A lone lysine stands among the aliphatic side chains and glutamates of a largely helical site on indole-3-glycerol phosphate synthase from Magnetococcus marinus, the target of the nanobody considered here. All structures and binding outcomes that follow are computed rather than measured.

The target sequence is: MDILQKIMQQKAQEVAIRRGQVSEAALLQRVKYAPPTQGFAHALLSRAQQGQNGVIAEVKRGSPSKGRIYPEHLAWQPAQIAESYRANGAACISCLTDETFFMGHDAFLQAIRAAVACPVLRKDFLYHSYQVVEARSLGADAILLIMAVLETPQAQELEAAARELGMDVLVEVHDERELEQAHELKTPLMGVNNRNLKTFVTDIETSFRLAARMEKGRLAISESGLNTPEDLARLNEAGIFSFLIGESLMRGGEPGGALAQLLGREVV

The starting nanobody is: QVQLQESGGGLVQAGGSLRLSCVASGRTISGYLMVWFRQAPGKERKFVAAILISITGYAESVKGRFTISRDNAKNTVHLQMNSLKPEDTAVYYCHSYNFRTMEQYWGKGTQVTVSS

The predicted pose of the binder on its target:
Amino acid sequence: MDILQKIMQQKAQEVAIRRGQVSEAALLQRVKYAPPTQGFAHALLSRAQQGQNGVIAEVKRGSPSKGRIYPEHLAWQPAQIAESYRANGAACISCLTDETFFMGHDAFLQAIRAAVACPVLRKDFLYHSYQVVEARSLGADAILLIMAVLETPQAQELEAAARELGMDVLVEVHDERELEQAHELKTPLMGVNNRNLKTFVTDIETSFRLAARMEKGRLAISESGLNTPEDLARLNEAGIFSFLIGESLMRGGEPGGALAQLLGREVV
Amino acid sequence: QVQLQESGGGLVQAGGSLRLSCVASGRTISGYLMVWFRQAPGKERKFVAAILISITGYAESVKGRFTISRDNAKNTVHLQMNSLKPEDTAVYYCHSYNFRTMEQYWGKGTQVTVSS
Repeated sequence: MDILQKIMQQKAQEVAIRRGQVSEAALLQRVKYAPPTQGFAHALLSRAQQGQNGVIAEVKRGSPSKGRIYPEHLAWQPAQIAESYRANGAACISCLTDETFFMGHDAFLQAIRAAVACPVLRKDFLYHSYQVVEARSLGADAILLIMAVLETPQAQELEAAARELGMDVLVEVHDERELEQAHELKTPLMGVNNRNLKTFVTDIETSFRLAARMEKGRLAISESGLNTPEDLARLNEAGIFSFLIGESLMRGGEPGGALAQLLGREVV
Repeated sequence: QVQLQESGGGLVQAGGSLRLSCVASGRTISGYLMVWFRQAPGKERKFVAAILISITGYAESVKGRFTISRDNAKNTVHLQMNSLKPEDTAVYYCHSYNFRTMEQYWGKGTQVTVSS
């Protein structure tokens, strides 16, 4: 069973329905009145340049591999979670918007955007330029492009649209082939997912291996399998200061406190 | 600063075709939202078609008949108008908008007249 194929099939159906309800032209008109984006790439680059950990703290209720991650007995309050992340050291926020597989929603992104004054990534599965305009209209400051499901020319078109709409792009890769393809993009933000999407095996050695092959001027962002300050310290030794972290922060029900502890900061 | 120059308008019989061009000077417009509007005498200016990179959008009244495209090498946007109807008669304006800077510019328009 290939979960990524199932996700992309569902996305195609969702996009077709949404395009029938609100056209690209209508979304572009909405974006003309939206406030300027906040600098997602800048927030991460500035921290890395100072040797400081820059965490993209993820608001994630569940996932296909784990089911519900955020405790069911606690109220789901994505804006309050994002505020807590920001207060406890997050450089940026990531918000899952995929409903079917991640228990996310566009309304969570809108609520988070309204609540925090830091950059926000729409974490979803993009294949069509409609979704890029949609992300901007929802208040995202950055989008995710996953090279495992995109051809290089397709990713370049989506990136160009995102950049002209004022958003940054996080490109995600899993291996050397995908990294080579991602180097054809202009974004400095190179997410290395330590989790194999087919086997679910997680190995942070992937971050070390791919970071060593990155072009000069690219920022390595380690994703998945980051649980402890020791994990971050190992990556710091290799010059990696940027991270996307969700599950380990969310599962205990105190995500801001977990972030502070991970960063070695006072809990707020 | 951007200047926009429309061309390709004229008189055509119903069912015919015209191709409008909008040439930009001053700056490269490859990343701009480029829009065609039209204004019939005594009416409000109405949206016709838009393009940003590869994203296109059309007014319902022209969908399937009009095609917007861009030629970045010539810094030009085109509107191919097929199966023209008398109600397509208007002055057609080219408009550019940059989402990053909020700069916008208008052309002076080109007349399209469709006779029955």

Numbering runs sequentially along each chain rather than by an antibody scheme. Initially, the binder's CDR2 sets Leu52 against target Leu165, Ile53 against Ala160 and Glu164, and Ile55 against Glu24, Ser129 and Val133. Binder Leu33 in CDR1 meets target Leu28, and framework Phe47 meets Ala25. CDR3 covers the target's lysine, Lys32, and uses Arg100 to form a salt bridge with Glu164. Each mutant is made from, and compared with, the best design so far, called the working design.

If Tyr97Asp + Phe99Leu is applied to the binder, predicted binding falls sharply. These CDR3 rings both lie against target Lys32, with Phe99 also covering Leu28, Val31 and Leu165, and the mutant has no reliable placement. Lost aromatic surface is a plausible cause, evidently not offset by offering the lysine an opposite charge.

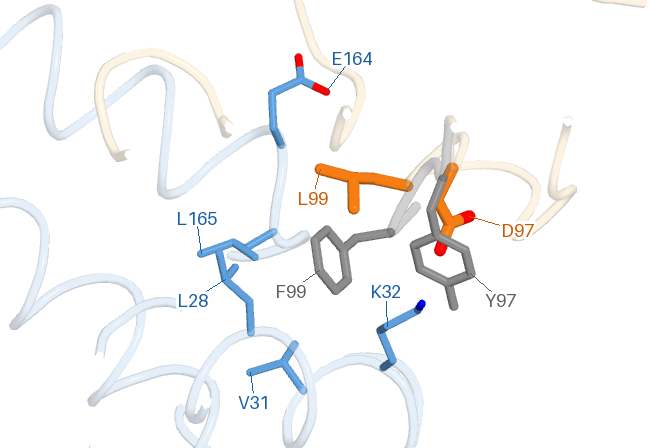
Phe99Leu and Tyr97Asp are overlaid on the earlier pose, with old side chains gray, new ones orange, and target residues, including Lys32 and Leu165, blue. Each close-up shows one of several predicted models, with close polar atoms joined by dashes; some don't hold up in repeat predictions, and the text doesn't count them.

The binder bearing Ser30Ala + Thr56Glu outperforms the working design in prediction and replaces it. Position 30 in CDR1 makes no stable contact in either form, and position 56 in CDR2 only grazes target Glu24. Binder Ser54 gains contact with target Glu157, but the mutated residues' own contacts do not explain the improvement.

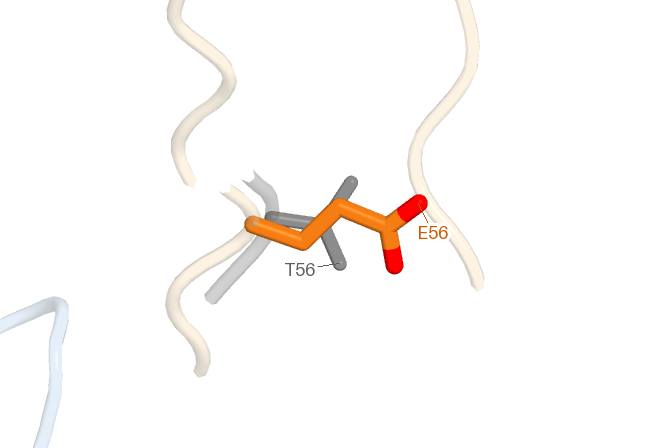
Thr56Glu is shown with no target residue near enough to draw.

The predicted interface for Gly31His + Ile55Thr + Tyr97Arg is far worse than that of the working design. No dependable pose remains. Threonine shrinks and polarizes the side chain facing target Val133, arginine brings positive charge toward target Lys32, and histidine adds bulk near target Glu164. Any of these could contribute.

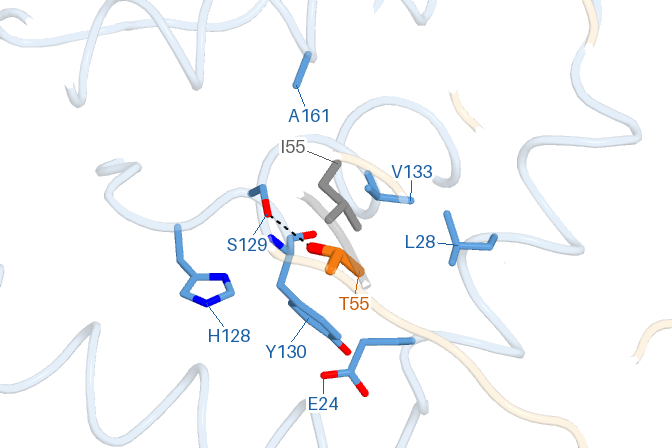
Ile55Thr is shown among target residues including Glu24, Ser129 and Val133.

Introduced into the working design, Ile53Val + Ile55Phe + Glu56Thr produces a gain in predicted binding and is carried forward. Phe55 keeps the isoleucine's contacts and adds target Leu28 and Tyr130, suggesting that a ring fills this partly hydrophobic patch more completely. Val53 still meets target Ala160, Ala161 and Glu164, while position 56 reverts to threonine and stays peripheral. Elsewhere, the backbone of binder Gly31 gains a hydrogen bond to target Glu164, Phe47 reaches Gln29, and Leu33 shifts from Leu28 to Lys32. Binder Ser54 and Phe99 lose contact with target Glu157 and Leu28, respectively. No single mutation can take the credit.

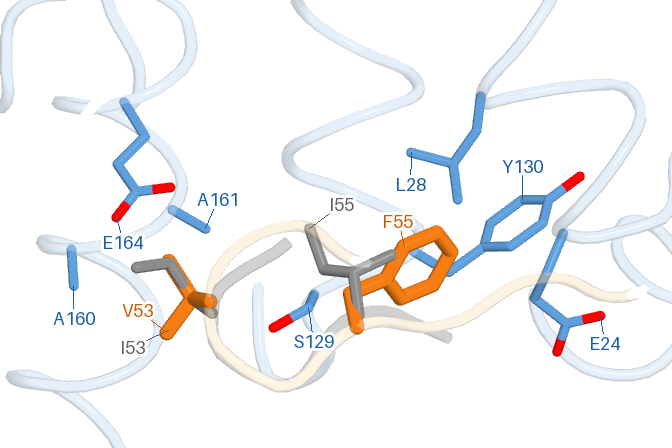
Ile55Phe and Ile53Val are shown with target residues including Leu28, Tyr130, Ala160 and Glu164.

It would seem that Tyr32Asn + Tyr97Phe leaves predicted affinity higher, and both mutations are kept. Position 32 in CDR1 only brushes target Glu164 before and after, while Phe97 rests on target Lys32 as the tyrosine did. The hydroxyl appears dispensable for that contact, although these unchanged contacts leave the gain unexplained.

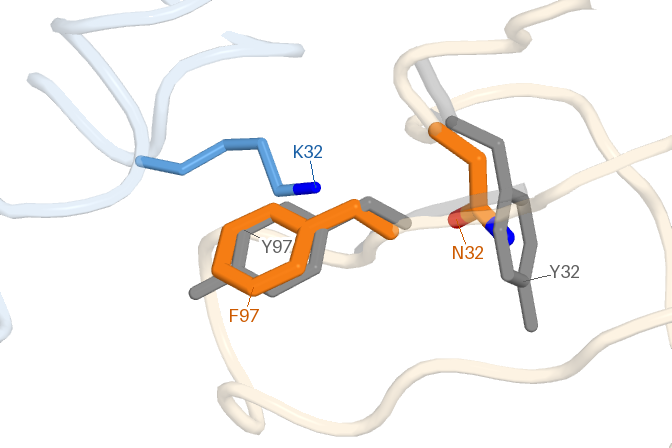
Tyr97Phe and Tyr32Asn are shown with target Lys32.

For Gly31Val + Gly57Phe, the computed verdict is a large loss. Binder Gly31 skims target Glu164, and Gly57 in CDR2 skims Glu24, Ala25 and Leu28; with both replaced, the binder finds no settled position. Glycine allows close approach and unusual backbone angles, either of which may matter at one of these sites.

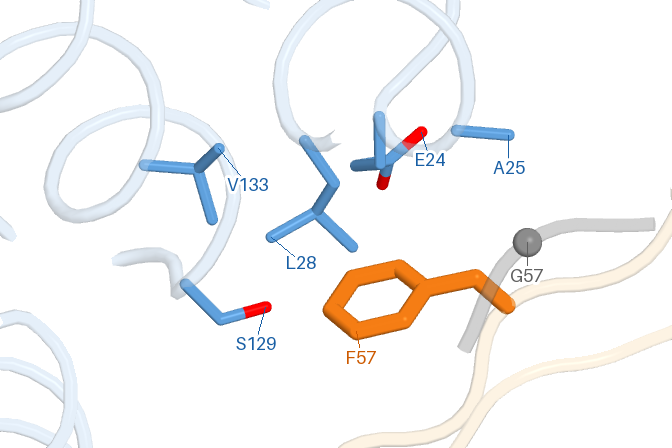
Gly57Phe is shown near target residues including Glu24, Ala25 and Leu28.

If Ala30Asp + Leu52Ala + Phe99Leu is applied, binding is expected to drop steeply. Binder Leu52 and Phe99 both press on target Glu164 and Leu165, and the mutant cannot be placed with confidence. The smaller side chains probably weaken this shared packing, while aspartate at position 30 may be repelled by nearby Glu164.

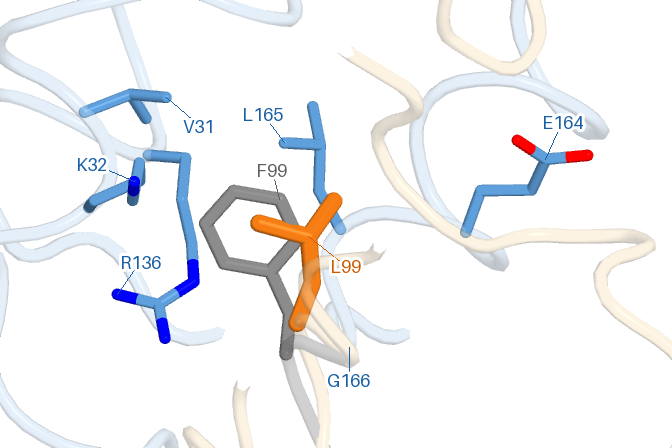
Phe99Leu is overlaid on the earlier pose beside target residues including Val31, Lys32, Glu164 and Leu165.

The binder bearing Gly31Ser + Leu33Gly is predicted to underperform the working design by a wide margin. Its pose becomes uncertain. Removing the side chain of Leu33 takes away its contact with target Lys32 and may loosen CDR1, though an effect of serine near target Glu164 cannot be excluded.

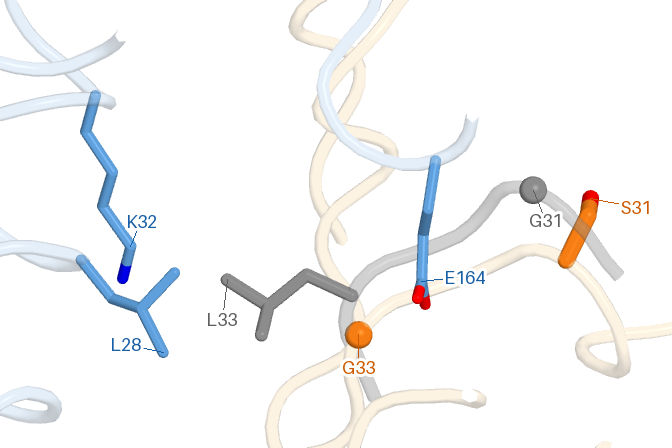
Leu33Gly and Gly31Ser are shown with target Leu28, Lys32 and Glu164.

The modelled interface for Leu33Tyr + Phe99Ile is much poorer than that of the working design. Both positions leave target Lys32 as the binder adopts a different pose. Tyr33 now hydrogen-bonds to target His42 and touches Leu45, while Ile99 lies against target Gly217, Arg218 and Leu219. These new contacts more likely signal a disrupted original fit than a useful alternative site.

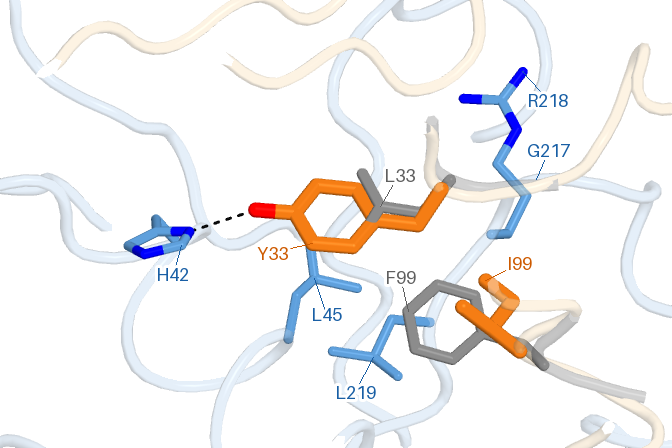
Phe99Ile and Leu33Tyr are shown with the old binder overlaid on the new pose, beside target His42, Leu45, Gly217, Arg218 and Leu219.

Introduced into the working design, Val53Leu + Gly57Arg produces a large loss in predicted binding. Binder Val53 fits against target Ala160 and Ala161 and makes a backbone hydrogen bond to Glu164, whereas the mutant yields no credible complex. Leucine may fit this close contact poorly, or arginine may crowd the approach to target Glu24, Ala25 and Leu28.

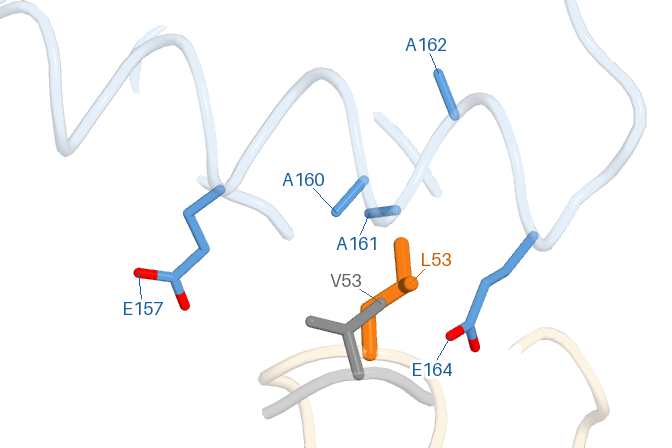
Val53Leu is overlaid on the earlier pose beside target residues including Ala160, Ala161 and Glu164.

It would seem that Leu33Ile + Val53Ile leaves computed affinity far lower. The contacts of binder position 33 with target Lys32, and of position 53 with the two alanines, give way to an unresolved pose. Because Ile53 is accommodated in earlier designs, suspicion falls on branching near the backbone at position 33, although the surrounding sequence has since changed.

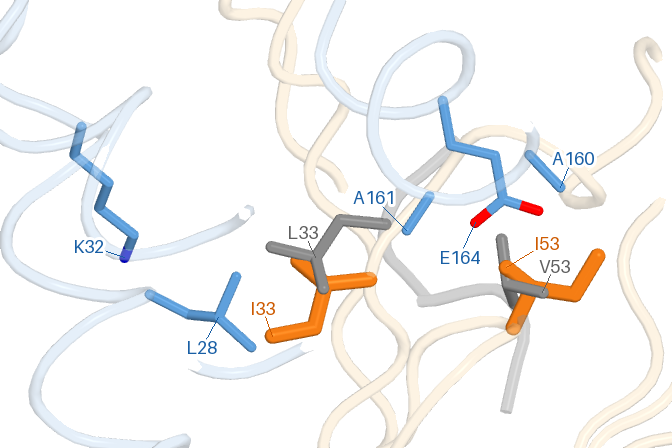
Val53Ile and Leu33Ile are shown with target Leu28, Lys32, Ala160, Ala161 and Glu164.

For Phe55Tyr + Met102Ile, the predicted verdict is a heavy loss. Binder Phe55 sits among target Leu28, Tyr130 and Val133, and Met102 in CDR3 leans on target Pro36; the mutant has no well-defined placement. The added hydroxyl may be costly to bury, or the branched isoleucine may lack methionine's flexible reach.

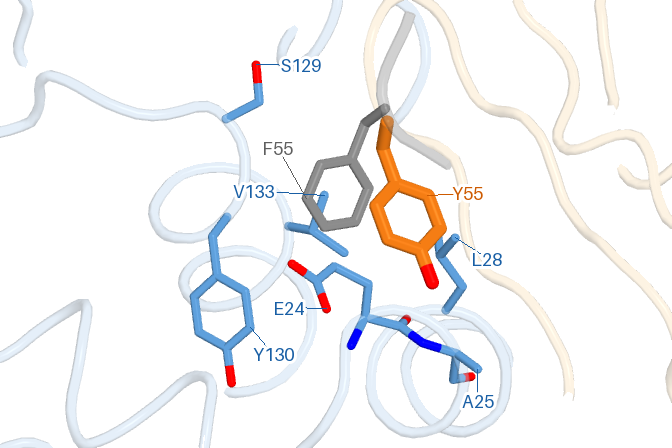
Phe55Tyr is overlaid on the earlier pose among target residues including Leu28, Tyr130 and Val133.

If Gly31Asn + Val53Phe + Phe97Gln is applied, modelled binding declines severely. Again no trustworthy pose emerges. Phenylalanine may be too large against target Ala160 and Ala161, and glutamine removes the ring lying on target Lys32. The role of asparagine near target Glu164 cannot be separated from these effects.

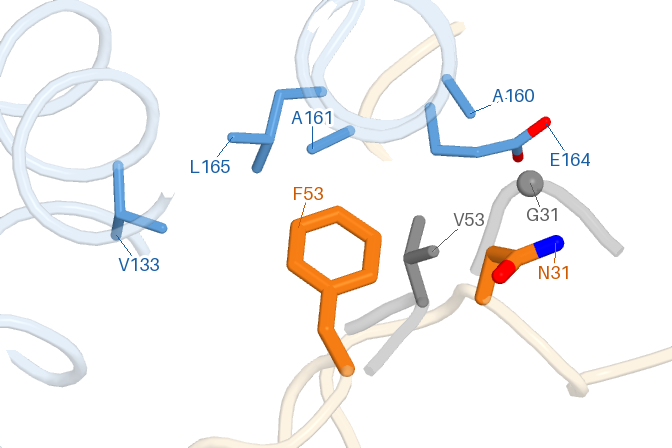
Val53Phe and Gly31Asn are shown with target residues including Ala160, Ala161 and Glu164.

The binder bearing Gly31Tyr + His95Ser outperforms the working design in prediction and is adopted. Where glycine hardly reaches target Glu164, Tyr31 lies against both Arg163 and Glu164, whose aliphatic stems can support a ring. Ser95 gives up the histidine's hydrogen bond to target Lys32, and binder Gln104 forms one instead. Binder Leu33 returns from Lys32 to Leu28, while Leu52 loses its packing, and Val53 its backbone hydrogen bond, with target Glu164. Neither mutation is isolated, but the earlier losses involving position 31 evidently reflect no absolute need for glycine.

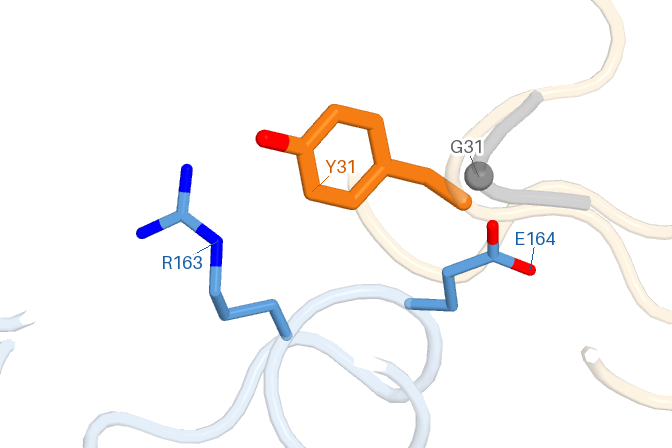
Gly31Tyr is shown with target Arg163 and Glu164.

This mutant is the best design overall, with a confidently modelled interface and predicted binding far better than the start. It carries Ser30Ala + Gly31Tyr + Tyr32Asn + Ile53Val + Ile55Phe + His95Ser + Tyr97Phe.

Its sequence is: QVQLQESGGGLVQAGGSLRLSCVASGRTIAYNLMVWFRQAPGKERKFVAAILVSFTGYAESVKGRFTISRDNAKNTVHLQMNSLKPEDTAVYYCSSFNFRTMEQYWGKGTQVTVSS

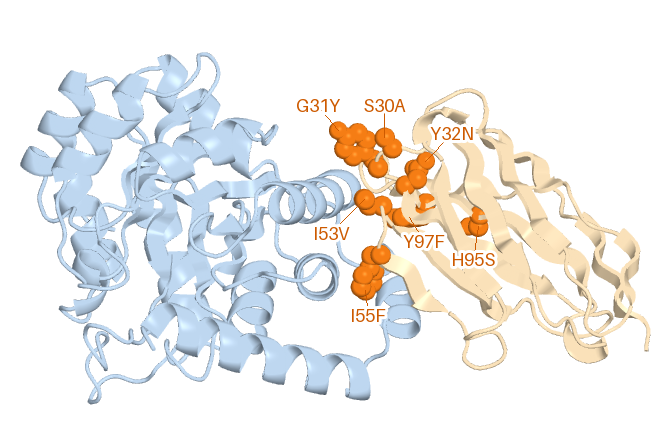
The final complex is shown with the target pale blue, the binder pale orange, and side chains that differ from the start as orange spheres.

Against this target, the predictions favor aromatic rings supported by closely fitted aliphatic residues. The binder's Phe55 occupies the patch around target Leu28, Tyr130 and Val133; Phe97 and Phe99 cover target Lys32, with Phe99 extending to Val31 and Leu165; and Tyr31 lies along target Arg163 and Glu164. Between them, the favored binder residues are leucine at 33 and 52, a compact valine at 53 and glycine at 57, with Met102 reaching target Pro36. Polar links join binder Ser54, Arg70 and Gln104 to target Glu157, Glu164 and Lys32, respectively.

Because the mutations come in groups, the cautions remain inferences. The predictions disfavor losing the rings at 97 and 99, adding polarity at 55, shortening or reshaping the leucines, and placing large side chains at 53 or 57.